# Side-chain replacements in a minibinder against GrpE

Target sequence: MNETESQPEDDVDFGDEGNAEAAIDQAHEAADAPETRDEEMIRLRGEVEAADKRVLQAQADAENFRKRLRRDSEDQLKFAALPLVGDILQVRDNLQRAIDAATSDSAAGLRDGVAMVVKQLDDTLAKYGVEPIPADGELFDPNFHEAISQMPHPEVEAGNVAHVAVGGYRMHGRVIRPAQVVVSTGAP

Starting binder sequence: SAPAAFAAVVRREKRWLSRRFRAIQRRLARSGDGRMGRLKARINARLFRLVMPLLRQMQRIGEEHAQ

Here is the predicted structure of the unmutated complex.
Amino acid sequence: MNETESQPEDDVDFGDEGNAEAAIDQAHEAADAPETRDEEMIRLRGEVEAADKRVLQAQADAENFRKRLRRDSEDQLKFAALPLVGDILQVRDNLQRAIDAATSDSAAGLRDGVAMVVKQLDDTLAKYGVEPIPADGELFDPNFHEAISQMPHPEVEAGNVAHVAVGGYRMHGRVIRPAQVVVSTGAP
Amino acid sequence: SAPAAFAAVVRREKRWLSRRFRAIQRRLARSGDGRMGRLKARINARLFRLVMPLLRQMQRIGEEHAQ
């Protein structure tokens, strides 16, 4: 007797479904109803305010972008000589090496002339923000120095630069090449 | 002679630096769009002012002692 579940209204008046459909249709129509004039004015004011905020944000973004471009352009100009500075430093090193090797009195005039060129190179490099890295007698700093060896030294404290083999240079604070140094291990 | 050997070093270094500078100028001459092209022109002008006085002086010294 499991068929005792009398479902009231299984054969129910589908006219009531017609009323339910009408109620659903009325709900859909209410959801789709045109805005009132007051609702439109509130919505439009909100849209204007949102548009104004977007304009202000775009203006701020544009100003920030312009400031960054200006700063980047200034940095590019500041370092524009960097690719060539390495080549100039190599020429400087070669000329200085030739000066140092020239011990003959018969070459003294030319040696003095070449030394003037080296000085002009140094002065010109300084004008472009290229300066030597301090190294001799300084505490070894791996940010600025490259240790090529270590040795005992009677007068230089352990951890300090005992000798500079190749001078280092920086341009506006940026290392172009580190100083190549010998680091003291202290007194023997 | 020692003066001739020094003059040869100066001439050699001047020629080498001249070649390096011309190579940089050729790279800069391969221009991009308008803003980048104007930046490259300013860079080239700055490099020219740096390098040309040095090259002229090295040339003068090399020529004076080549005789």

The target is GrpE from Pirellulaceae, possibly a single domain of it. The site is mostly helical and runs roughly from target Ser73 to Tyr128. It combines nonpolar residues such as Leu84, Ile88, Val91 and Leu110 with polar ones such as Asp87 and Asn94. The 67-residue binder lies against it with two helices, and every replacement is made in the binder. All structures and binding effects described here are computed, not measured.

## Trial 1: Phe6Trp/Leu17Arg

Both positions lie on the binder's first helix. Phe6 rests against target Ala98, Ile99, Ala102, Leu110 and Arg111, and Leu17 against target Asp87, Ile88 and Val91.

The variant is predicted to bind far worse than the start, and has no reliable pose. Arginine may bring charge into a largely nonpolar contact, or tryptophan may be too bulky.

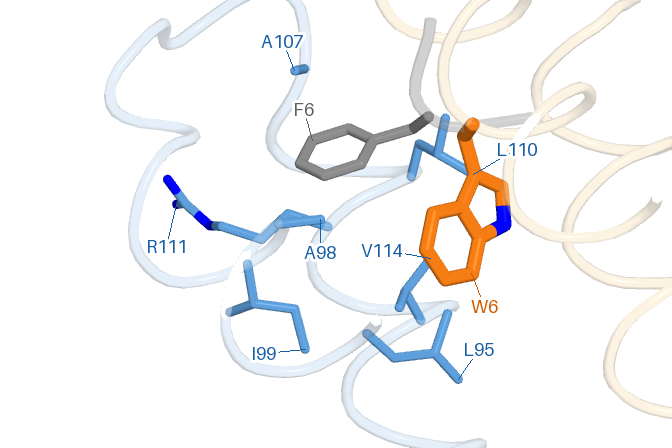
Phe6Trp overlaid on the earlier pose near target Ala98, Ile99 and Leu110, with the old side chain gray, the new one orange and target residues blue. These views use one predicted model apiece and draw its polar contacts as dashes; the description keeps to bonds found in a majority of the models.

## Trial 2: Arg46Ile/Leu50Val

On the second helix, Arg46 lies against target Tyr128 and shares a backbone hydrogen bond with it. Leu50 touches target Ile88, Thr124 and Tyr128.

The modelled interaction gets much weaker, with no dependable placement. Both new side chains are shorter and β-branched, which could cost reach and helix stability.

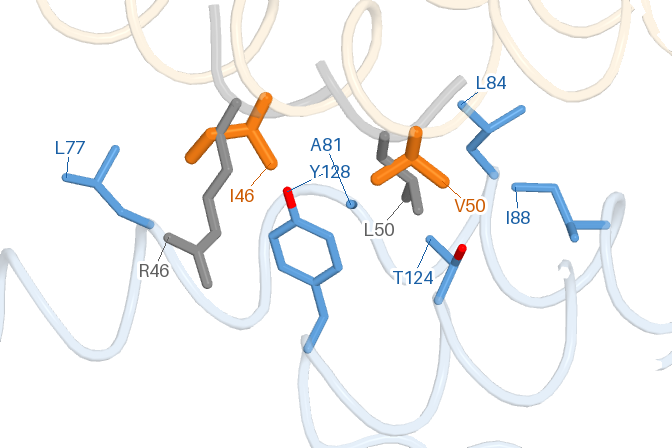
Arg46Ile/Leu50Val near target Ile88, Thr124 and Tyr128.

## Trial 3: Leu17His/Phe21Leu

Leu17 covers the target's Ile88 and Val91 region, while Phe21, a turn further on, contacts target Leu84.

This pair underperforms badly in silico, and its pose is uncertain. Polar histidine may suit the nonpolar surface poorly, though the smaller side chain at 21 could also contribute.

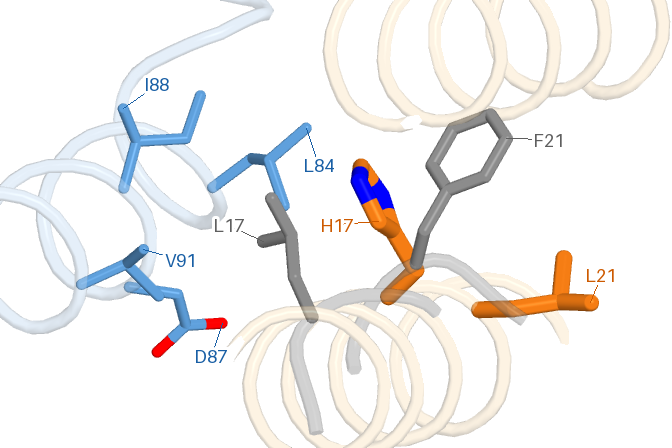
Leu17His/Phe21Leu overlaid on the earlier pose near target Leu84, Ile88 and Val91.

## Trial 4: Leu17Lys/Leu54Tyr

Leu17, beside target Asp87, Ile88 and Val91, changes along with Leu54, which meets target Gln120 and Leu121 from the second helix.

Binding is predicted to be far worse, and no trustworthy pose emerges. Arginine, histidine and lysine at 17 all accompany large losses, suggesting that nonpolar contact there matters more than pairing with target Asp87. Each comes with another replacement, however, and here tyrosine may crowd the interface.

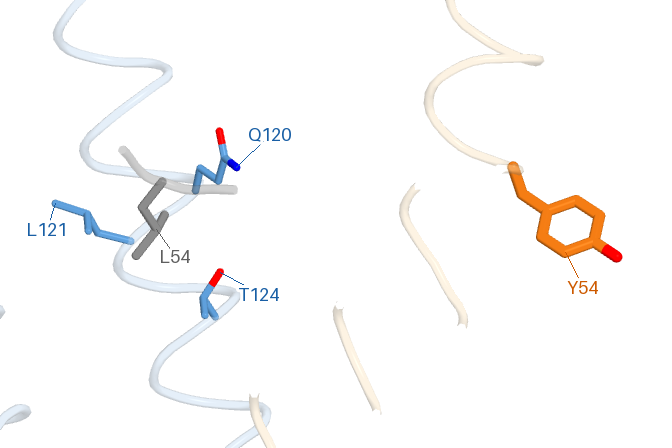
Leu54Tyr overlaid on the earlier pose near target Gln120, Leu121 and Thr124.

## Trial 5: Phe6Gln/Gln57Arg

Phe6 occupies the patch around target Ala98, Ile99 and Leu110. Gln57 only grazes target Val117 and Gln120.

The modelled interaction gets weaker. Gln6 hydrogen-bonds to the backbone of target Ala98 and keeps target Ala102 and Leu110, but loses Ile99 and Arg111. Arg57 settles against target Val117. These additions may not repay the loss of the aromatic ring.

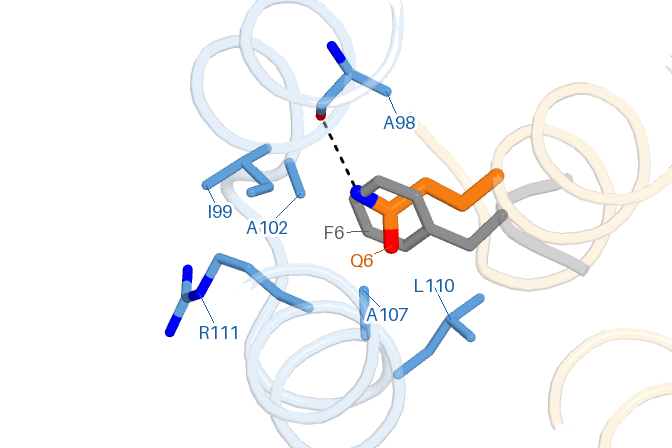
Phe6Gln near target Ala98, Ala102 and Leu110.

## Trial 6: Glu13Ala/Arg46Asn

Glu13 lies along target Val91, Asn94 and Leu95, hydrogen-bonding to Asn94. Arg46 sits against target Tyr128.

The variant falls far short of the start in silico and cannot be placed reliably. Shortening both side chains probably removes contact surface from both helices, and alanine cannot make the glutamate's hydrogen bond.

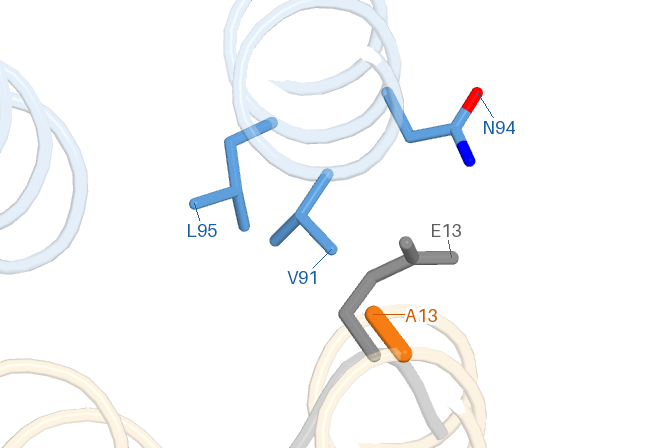
Glu13Ala near target Val91, Asn94 and Leu95.

## Trial 7: Arg49His/His65Met

Arg49 just brushes target Tyr128. His65, near the binder's C-terminus, contacts target Leu110.

Predicted binding is about the same, so the start remains the running best. His49 stays peripheral, while Met65 reaches target Leu110, Gly113 and Val114. Losses elsewhere, including binder Phe6 against target Ile99, may offset that wider contact.

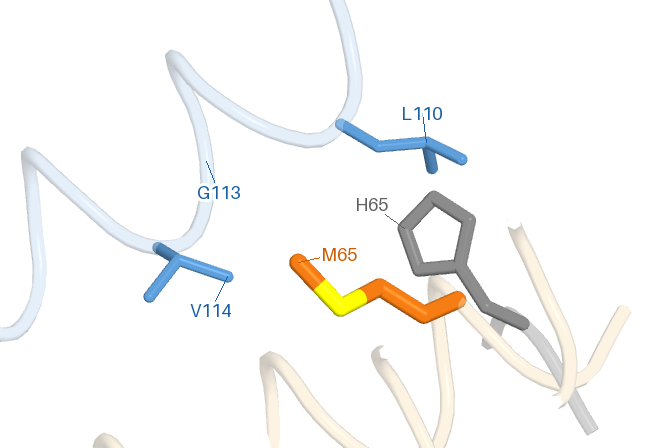
His65Met near target Leu110, Gly113 and Val114.

## Trial 8: Ala2Leu/His65Leu

These positions are at opposite ends of the binder chain but neighbor the same patch. Ala2 scarcely reaches target Ala107, and His65 touches target Leu110.

The variant is predicted to bind far better and becomes the running best, carrying both leucines forward. Leu2 rests on target Ala107 and Leu110, and Leu65 keeps the contact with target Leu110, which binder Pro3 now joins. Nonpolar cover for this target leucine is a plausible cause, though neither replacement is tested alone.

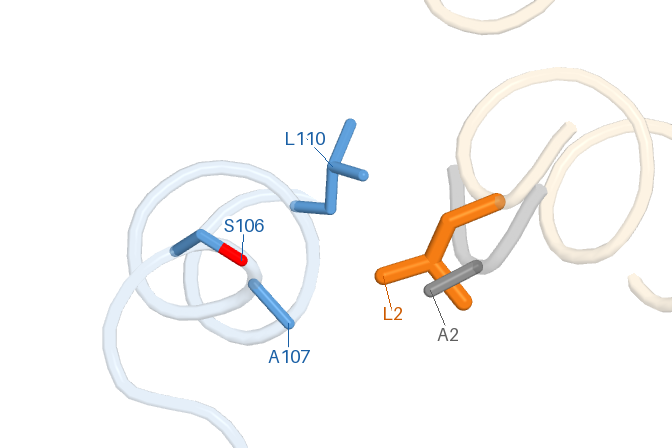
Ala2Leu near target Ser106, Ala107 and Leu110.

## Trial 9: Leu2Pro/Phe6Tyr

In the running best, Leu2 contacts target Ala107 and Leu110. Phe6 contacts target Ala98, Ala102, Leu110, Arg111 and Val114.

The modelled interaction gets much weaker. Pro2 hardly reaches target Leu110, and Tyr6 lies against target Ala102, Ala107 and Leu110, away from Ala98 and Val114. Losing the leucine's reach may be responsible, or the ring's altered seating.

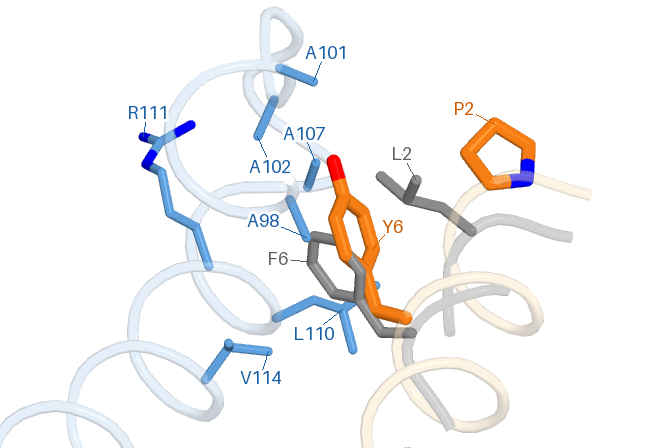
Leu2Pro/Phe6Tyr near target Ala102, Ala107 and Leu110.

## Trial 10: Arg46Gly/Gln57Glu

Arg46 now spans target Leu77 and Tyr128, and Gln57 touches target Gln120.

The pair underperforms the running best by a wide margin in silico. Gly46 has only a backbone hydrogen bond with target Tyr128, while Glu57 keeps the contact with target Gln120. Glycine's missing side chain and weak helix preference seem the likelier cause, although the new charge at 57 could matter.

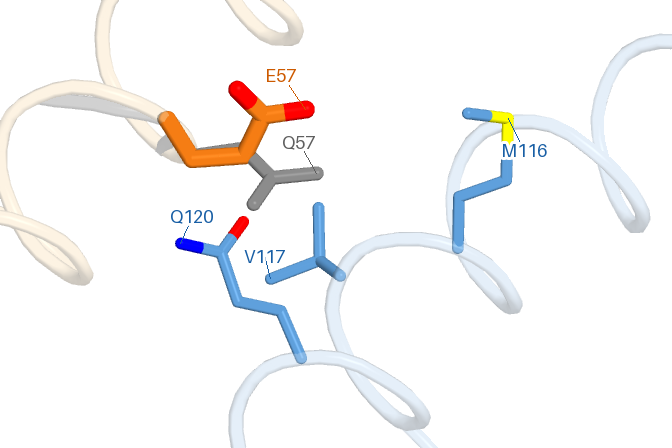
Gln57Glu near target Met116, Val117 and Gln120.

## Trial 11: Arg20Met/Arg46Ala

Arg20, on the first helix, forms a salt bridge with target Asp87. Arg46 lies against target Leu77 and Tyr128.

Binding is predicted to be far worse, with no settled pose. Methionine cannot form the salt bridge. Alanine favors helices, so helix stability alone is unlikely to explain the losses that accompany every replacement at 46. Arginine's length or charge may matter, but it is never changed alone.

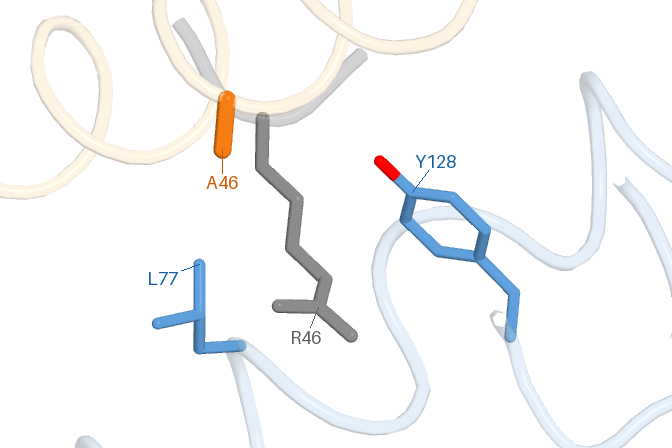
Arg46Ala overlaid on the earlier pose near target Leu77 and Tyr128.

## Trial 12: Leu39Phe/Leu50Val

On the second helix, Leu39 touches target Ser73 and Gln76. Leu50 reaches target Leu84, Ile88, Thr124 and Tyr128.

This variant underperforms the running best in silico. Phe39 contacts target Gln76 and Leu77, while Val50 retains target Thr124 and Tyr128 but loses Leu84 and Ile88. Valine may be too short here, which also fits trial 2.

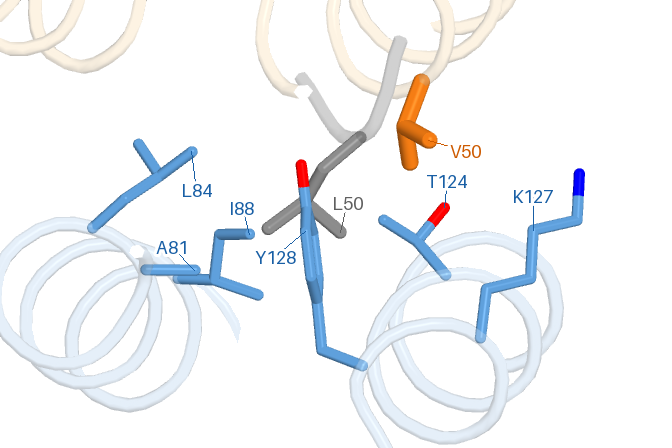
Leu50Val near target Leu84, Ile88, Thr124 and Tyr128.

## Trial 13: Leu2Asp/Trp16His

Leu2 covers target Ala107 and Leu110. Further along the first helix, Trp16 lies across target Asp87, Gln90 and Val91.

The modelled interaction gets far weaker. Asp2 makes only glancing contact with target Leu110, as does His16 with target Gln90. Smaller, more polar side chains probably leave both patches poorly covered.

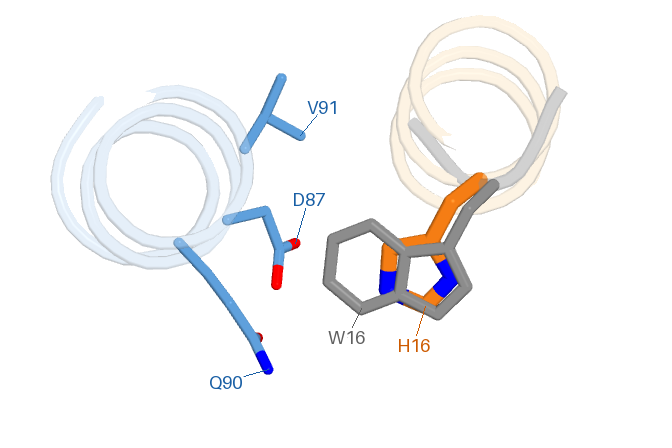
Trp16His near target Asp87, Gln90 and Val91.

## Trial 14: Phe21Met/Ile24Val

Phe21 and Ile24, a turn apart on the first helix, both rest on target Leu84.

The variant is predicted to bind worse. Met21 only skims target Leu84, and Val24 has no consistent contact with the target. Both remain nonpolar, so size and shape appear to matter here too.

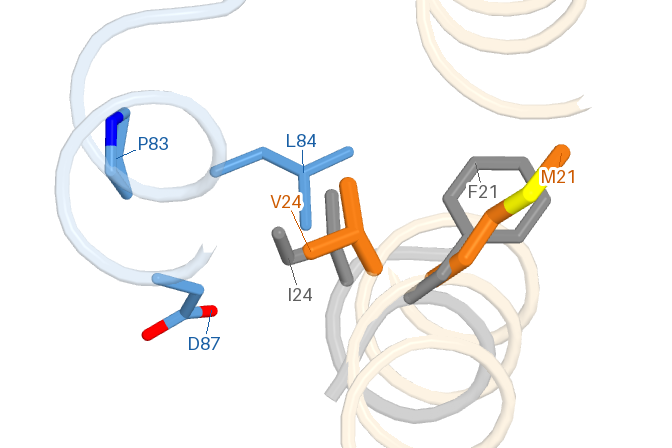
Phe21Met/Ile24Val near target Pro83, Leu84 and Asp87.

## Trial 15: Phe6Tyr/Leu39Met

Phe6 sits among target Ala98, Ala102, Leu110, Arg111 and Val114. At the other end of the site, Leu39 touches target Ser73 and Gln76.

The variant strongly outperforms the running best in silico and takes its place, with both replacements kept. The pose shifts: Tyr6 contacts target Ala98, Ile99, Leu110 and Val114, and Met39 meets target Leu77. Binder Leu2 leaves target Ala107 and Leu110 for Ala102, while binder Val10 gains target Leu95.

The gain may come from this reseating on nonpolar surface, and cannot be assigned to either replacement. Tyr6 also appears in trial 9, so that loss probably reflects Pro2 or the particular combination.

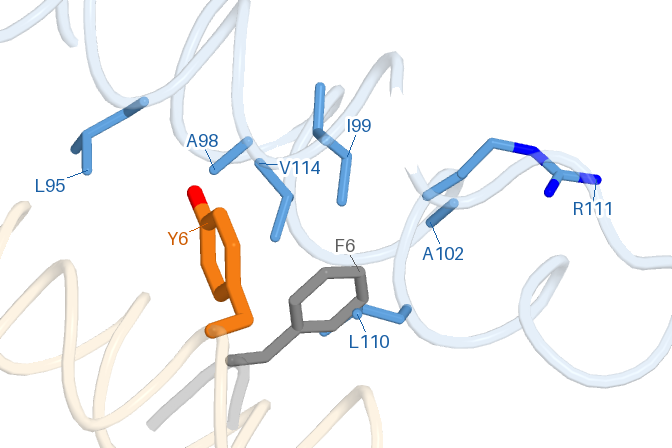
Phe6Tyr near target Ala98, Ile99, Leu110 and Val114.

## Trial 16: Glu13Lys/Trp16Phe

Glu13 runs along target Val91, Asn94 and Leu95, with a hydrogen bond to Asn94. Trp16 covers target Asp87, Gln90 and Val91.

The modelled interaction is essentially unchanged, and the running best stands. Lys13 preserves those contacts without the hydrogen bond. Phe16 keeps target Gln90 and Val91, and binder Tyr6 gains a hydrogen bond to the backbone of target Leu95. Length may count for more than charge at 13, and a nonpolar ring may suffice at 16.

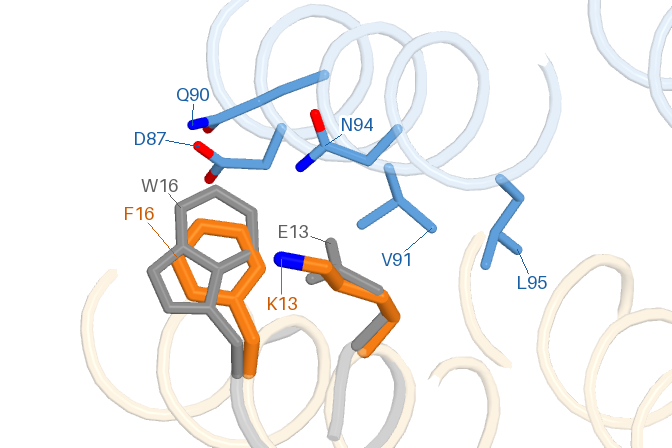
Glu13Lys/Trp16Phe near target Gln90, Val91, Asn94 and Leu95.

## Trial 17: Asn44Asp/Leu50Ile

Asn44, on the second helix, hydrogen-bonds to the backbone of target Ala80 and touches target Leu84. In the current pose, Leu50 contacts only target Thr124.

The pair performs about level with the running best in silico and is not carried forward. Asp44 keeps target Leu84 but loses the hydrogen bond, which seems dispensable. Ile50 still meets target Thr124, perhaps because isoleucine, unlike valine, preserves leucine's size.

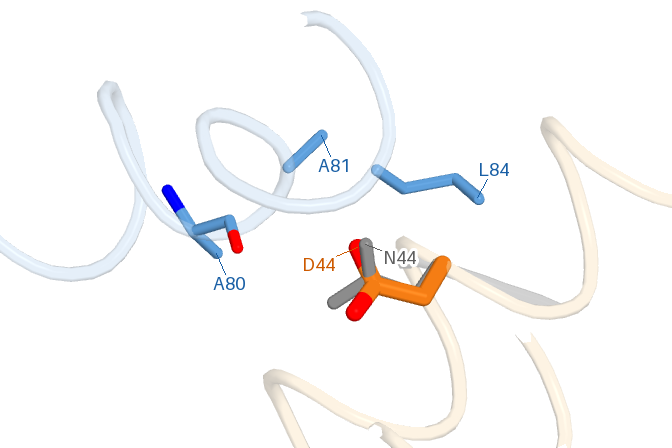
Asn44Asp near target Ala80, Ala81 and Leu84.

## Trial 18: Lys40Met/Leu54Ile

Lys40 hydrogen-bonds to target Gln76 and also touches target Ala80. Leu54 lies against target Val117, Gln120 and Leu121.

Predicted binding hardly changes, and the running best is retained. Met40 keeps only target Ala80, while Ile54 holds target Gln120 and Leu121 but not Val117. The lost contacts appear to cost little, or are offset as binder Asn44 gains target Ala81.

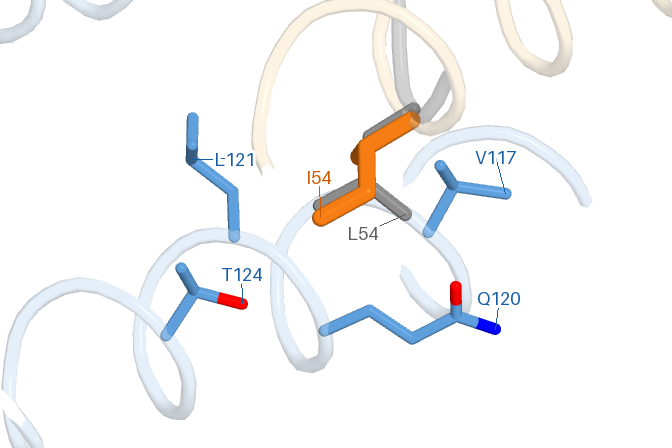
Leu54Ile near target Val117, Gln120 and Leu121.

## The best design

The best design overall comes from trial 15 and carries Ala2Leu/Phe6Tyr/Leu39Met/His65Leu. It is predicted to bind far better than the start, and its interface is modelled with confidence.

Final binder sequence: SLPAAYAAVVRREKRWLSRRFRAIQRRLARSGDGRMGRMKARINARLFRLVMPLLRQMQRIGEELAQ

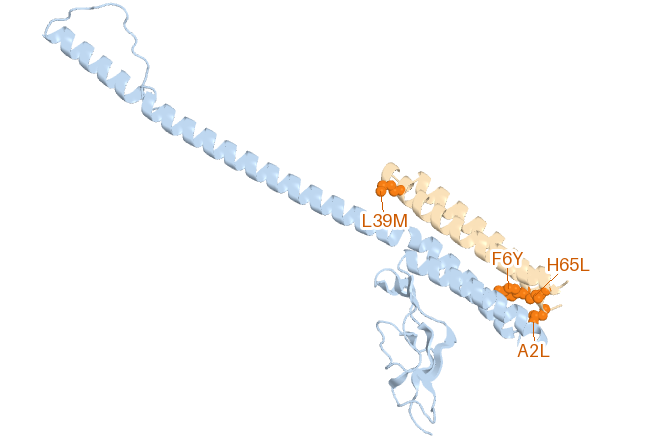
The whole final complex, with the target pale blue, the binder pale orange and side chains that differ from the start as orange spheres.

## What the predictions favor

Every trial changes two residues, so preferences at single positions are inferences. Around target Ala98 to Val114, the predictions favor leucines at binder positions 2 and 65 and an aromatic ring at 6, with tyrosine doing well alongside Met39 on target Leu77.

Along target Leu84 to Leu95, they favor a long side chain at binder position 13, tryptophan or phenylalanine at 16, leucine at 17, arginine at 20 for the salt bridge to target Asp87, and the bulk of Phe21 and Ile24. Facing target Gln120 to Thr124, leucine or isoleucine suits binder positions 50 and 54. Binder Arg46 seems worth keeping, although it is not among the final pose's main contacts.

The predictions argue against polar or charged residues at binder position 17, proline or aspartate at 2, glutamine at 6, histidine at 16, and smaller side chains at 21, 24, 46 and 50. The side-chain hydrogen bonds from binder positions 13, 40 and 44 appear easier to give up than close nonpolar contact.